Fitting a minibinder to alpha-ribazole phosphatase

The target is alpha-ribazole phosphatase from Burkholderiales, modelled with this sequence: MTAFHAWRHPRPQHVAGRCIGRTDVAVDRRKAKRLAHRIRAAARREGWAHVVWSSPLRRCADVGRWLARWGWRHRIDARLCELDFGDWDGRRWDDIGAAPVDAWCADFLHGAPGGGESVAQLLSRCRALLHELPAQACIVAHAGWLNAARCVHDGVAPARAADWPAAPAYGARVSLPSRV

The starting design is a 63-residue minibinder: MDPGDTPEERADKEILWKRYAGRLAELERRLAADPGNEELRIKIEDLEALMRRIFGFDPAAFR

The site centers on a hydrophobic patch formed by the target's Trp93, Val101, Trp104 and Cys105. Around it lie the charged residues Arg11, Asp94, Asp102 and Arg160, and a loop that includes Trp164 through Ala167. The binder meets this surface with two helices and its N-terminal loop.

Each round makes one replacement in the running best. All structures and binding changes here are computed predictions, and none has been checked by measurement.

Round one tries I54T on the binder's second helix, where Ile54 rests against the target's Trp93, Trp104, Phe108 and Trp164. The variant comes out behind in the prediction. It has no reliable bound pose to inspect, but a smaller, polar threonine is probably a poorer partner for these aromatic rings.

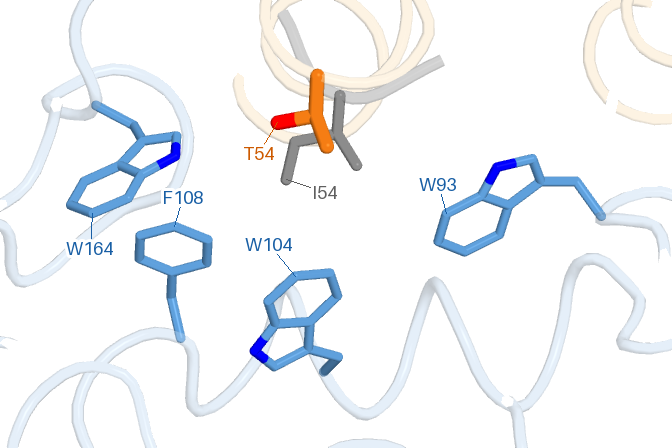
I54T beside Trp93, Trp104, Phe108 and Trp164, with the old side chain in gray, the new one in orange and target residues in blue. In every panel, a dashed line is a polar contact in that particular model; some don't hold up in repeat predictions, and the text doesn't count them.

Round two moves one position along with F55L. The binder's Phe55 lies against the target's Trp93. Predicted binding is about the same, and the starting design stays. Leucine also reaches Trp93, which may be enough in this setting, although the binder's Ile42 loses contact with the target's Arg160.

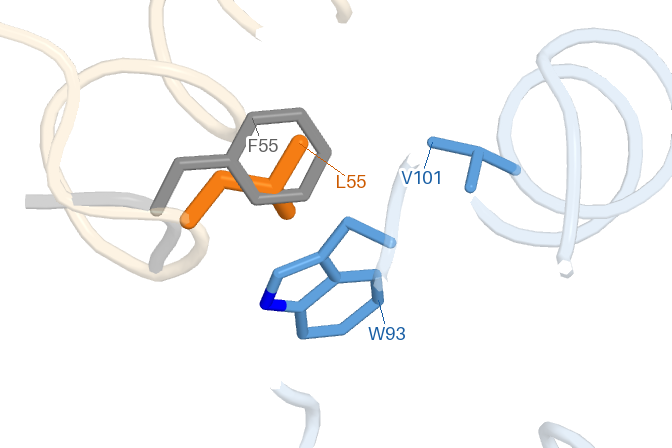
F55L with the target's Trp93 and Val101.

Next is G4A, in the binder's N-terminal loop, where Gly4 just grazes the target's Arg11. The ranking hardly moves, so glycine remains. Alanine makes the same glancing contact, suggesting that its methyl group has little to do here.

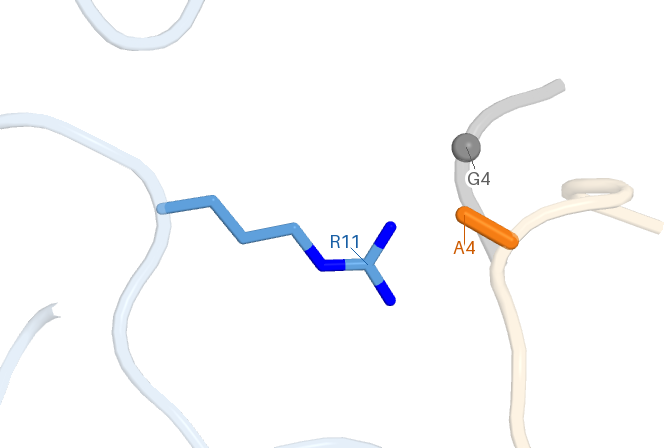
G4A near the target's Arg11.

Round four tests R19D on the first helix. The binder's Arg19 leans on the target's Asp94 and hydrogen bonds to its backbone. This replacement is predicted to impair binding and is dropped. The resulting pose is uncertain, but placing one negative charge beside another is a likely cost.

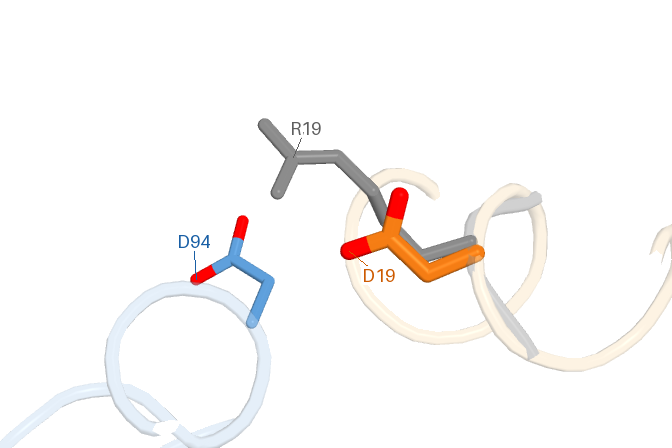
R19D next to the target's Asp94.

In round five the replacement is R53G, on the second helix, where Arg53 hydrogen bonds to the target backbone at Ala162 and Trp164. It ranks better and becomes the running best. Gly53 only brushes the target's Asn147 and the loop from Trp164 to Ala167. Among other shifts, the binder's Asp46 gains contact with the target's Ala161, while its Asp12 loses a salt bridge to the target's Arg92. Removing the long side chain may let the helix settle more comfortably against the loop, outweighing the lost hydrogen bonds.

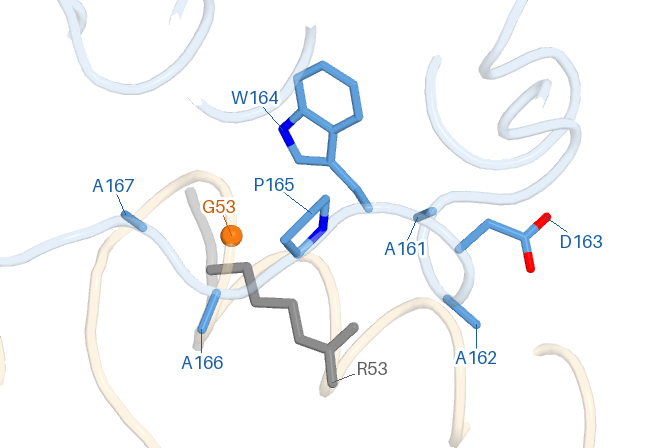
R53G alongside the target segment from Ala161 to Ala167.

Round six applies F55L to the design carrying Gly53, in which Phe55 still touches the target's Trp93. The variant ranks far worse and is set aside. Leucine keeps the Trp93 contact, and the binder's Ile54 even gains one with the target's Trp164, so the contacts do not explain the drop. A replacement tolerated in one design can be costly in a close relative.

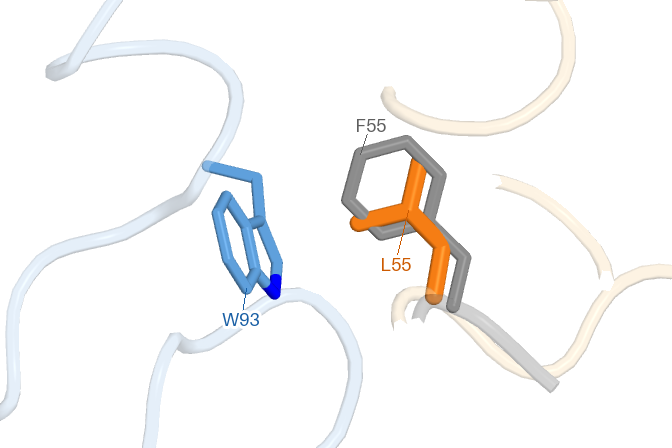
F55L beside the target's Trp93.

Round seven revisits I54T, with Ile54 now sitting against the target's Trp93 and Trp104. The change is expected to reduce affinity, and isoleucine stays. Threonine touches both rings, but amid other rearrangements the binder's Leu50 loses the target's Val101. Both tests of threonine suggest that a hydroxyl group is poorly suited to this greasy spot.

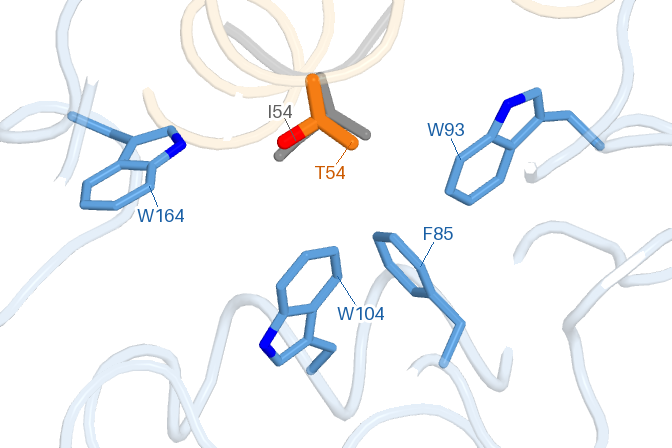
I54T among the target's Phe85, Trp93, Trp104 and Trp164.

R52M follows, also on the second helix. The binder's Arg52 contacts the target's Ala166 and shares a backbone-to-backbone hydrogen bond with Ala167. The variant falls far behind in the prediction and is discarded. No dependable pose emerges, and the cause is unclear, since methionine could in principle make the same backbone bond.

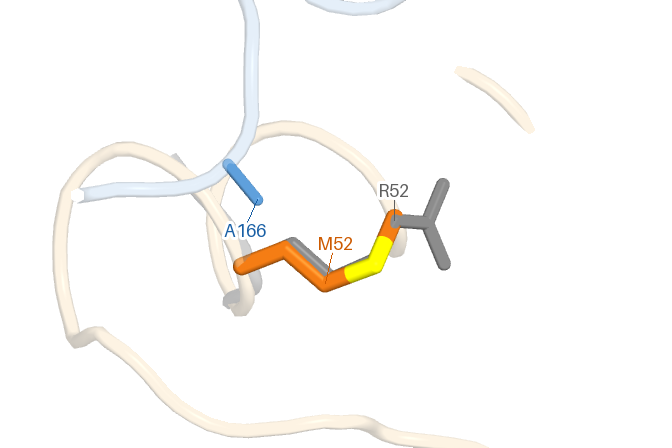
R52M next to the target's Ala166.

Round nine tries E8F on the first helix, where Glu8 lightly touches the target's Ala16. It is expected to hurt binding and is not kept. Phenylalanine finds no consistent partner on the target, so the change probably leaves a hydrophobic ring exposed where glutamate was comfortable in water.

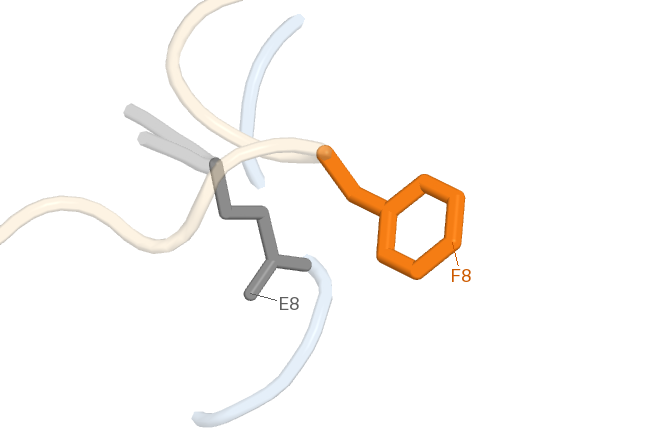
E8F with the old binder laid onto the new pose and no target residue close enough to draw.

Round ten brings I15K, on the same helix. The binder's Ile15 skims the target's Arg92 and Asp94. The prediction is essentially level, leaving the running best unchanged. Lysine forms a salt bridge with Asp94 but also approaches the positive Arg92, and the attraction and repulsion may cancel.

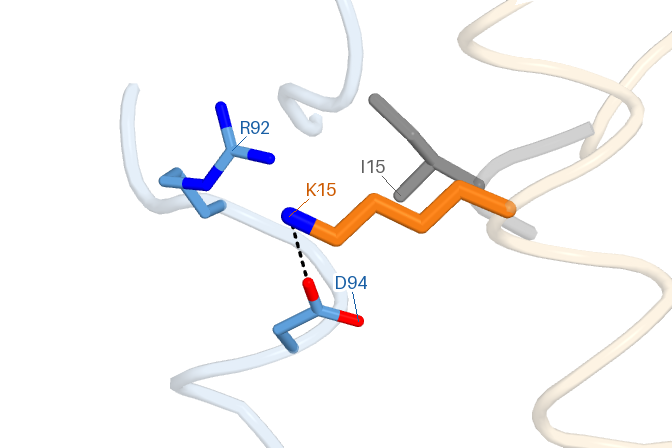
I15K with the target's Arg92 and Asp94.

Round eleven tests L50F on the second helix, where Leu50 sits against the target's Val101 and Cys105. It is predicted to improve binding and joins R53G in the running best. Phenylalanine keeps both contacts and also reaches the target's Trp104. The binder's Tyr20 picks up Val101 too, though its Ala49 loses the target's Ala161. The larger ring likely fills the hydrophobic patch more completely.

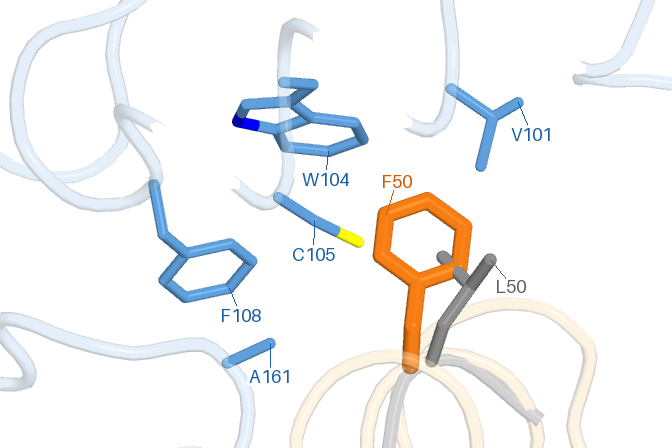
L50F among the target's Val101, Trp104, Cys105, Phe108 and Ala161.

Next, E9D shortens a first-helix glutamate that lies against the target's Arg11 and forms a salt bridge with it. Expected affinity stays about where it was, and Glu9 is retained. Aspartate preserves both interactions, so either acid seems to serve. Elsewhere, the binder's Arg19 loses its hydrogen bond to the target's Asp94.

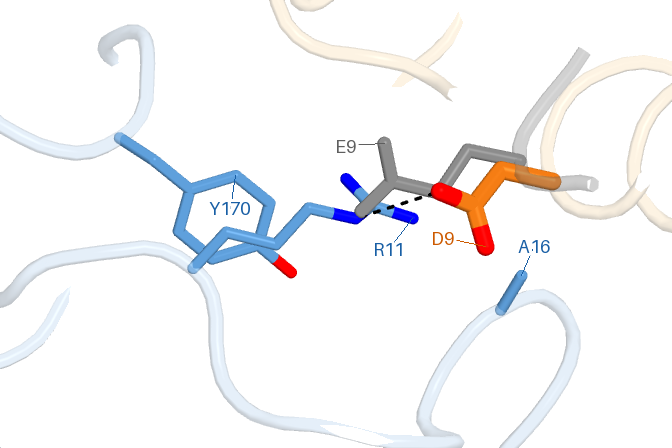
E9D with the target's Arg11, Ala16 and Tyr170.

Round thirteen tries R19A. In the running best, Arg19 still rests on the target's Asp94 and bonds to its backbone. The variant comes out ahead in the prediction and is carried forward. Alanine stays in touch with Asp94, while contacts shift along the first helix: the binder's Glu9 meets the target's Tyr170, its Leu16 meets the target's Gly17, and its Asp12 replaces its Asp5 in a salt bridge to the target's Arg11. A small, neutral residue may let the helix sit better without the repulsion that aspartate would bring.

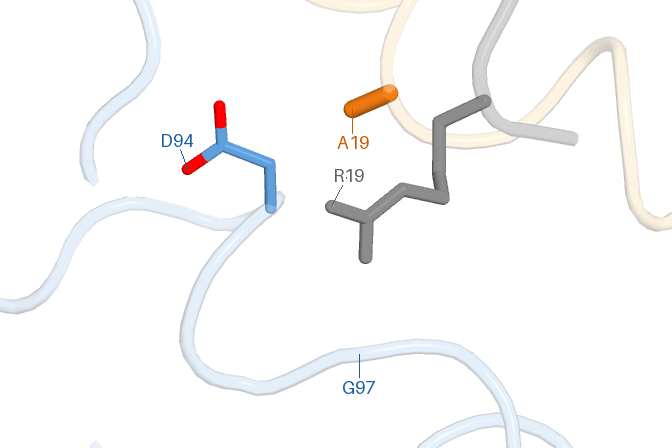
R19A beside the target's Asp94 and Gly97.

In round fourteen, R52L replaces the arginine that touches the target's Ala166 and bonds through its backbone to Ala167. The two designs rank about equally, so arginine stays. Leucine maintains both interactions, suggesting that the positive charge is dispensable in this design. The earlier methionine result remains unexplained.

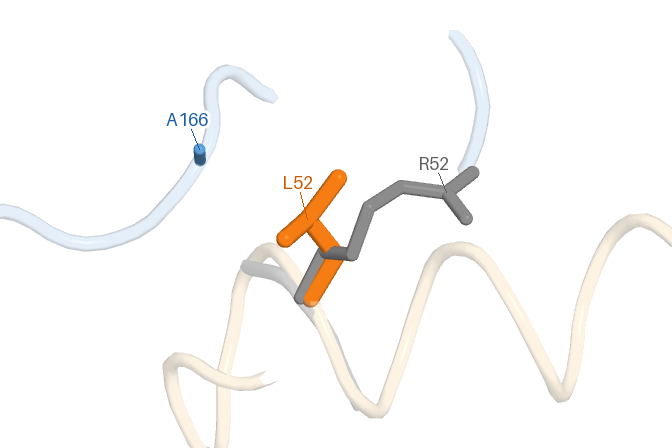
R52L next to the target's Ala166.

Round fifteen tests G53L, where the binder's glycine lies just within reach of the target's Asn147 and the Trp164 to Ala167 loop. The replacement is expected to reduce affinity sharply, and glycine is kept. Leucine presses against Trp164 and Ala166, while the first helix loses the contacts it gained with R19A and forms others. Bulk here, whether leucine or arginine, probably shifts how the whole binder sits.

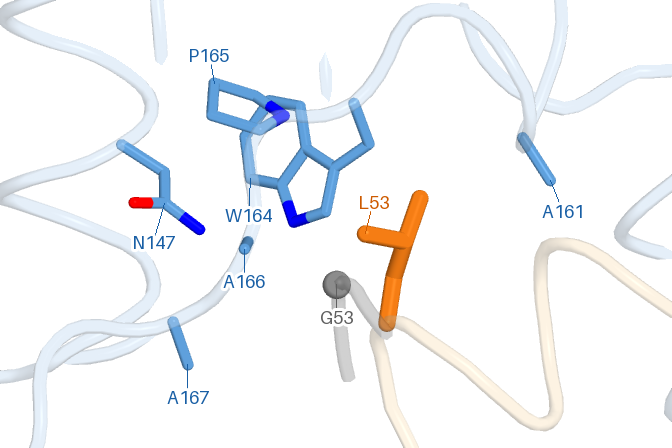
G53L with the target's Asn147, Ala161 and Trp164 through Ala167.

The best design overall is R19A + L50F + R53G, which ranks far better than the start and has a confidently predicted interface: MDPGDTPEERADKEILWKAYAGRLAELERRLAADPGNEELRIKIEDLEAFMRGIFGFDPAAFR

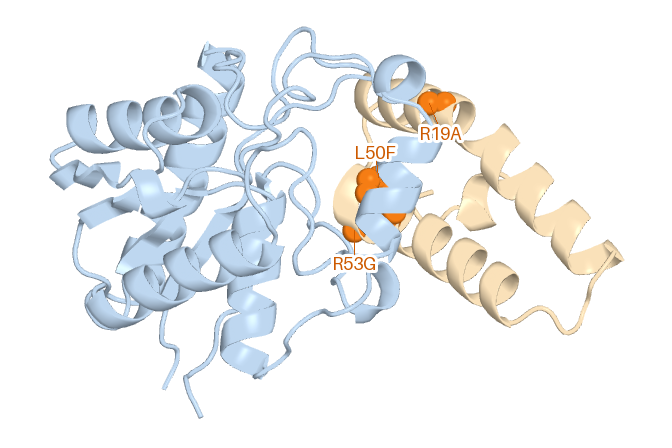
The whole final complex, with the target in pale blue, the binder in pale orange and the side chains changed by R19A + L50F + R53G as orange spheres.

The predictions favor a binder that covers the target's hydrophobic patch with large, mostly nonpolar side chains. The binder's Phe50 spans the target's Trp93, Val101, Trp104 and Cys105, while its Leu16, Tyr20, Ile54 and Phe55 gather around Trp93. Phenylalanine is preferred to leucine at position 50 and is the safer choice at 55, and isoleucine is preferred to threonine at 54.

Around that core, the modelled interface pairs opposite charges: the binder's Asp12 with the target's Arg11, its Arg23 with the target's Asp102, and its Glu45 and Asp46 with the target's Arg160. These binder positions were not varied, so their importance is inferred from the structure alone. Binder position 52 adds a backbone hydrogen bond to the target's Ala167 with either arginine or leucine, although methionine there ranks poorly.

Elsewhere the predictions favor small residues, with glycine at binder position 53 and alanine at 19, even at the price of hydrogen bonds. They argue against bulk at 53 facing the target's loop, a negative charge at 19 beside the target's Asp94, a polar group at 54 among the tryptophans, and an aromatic ring at 8 with nothing to rest on.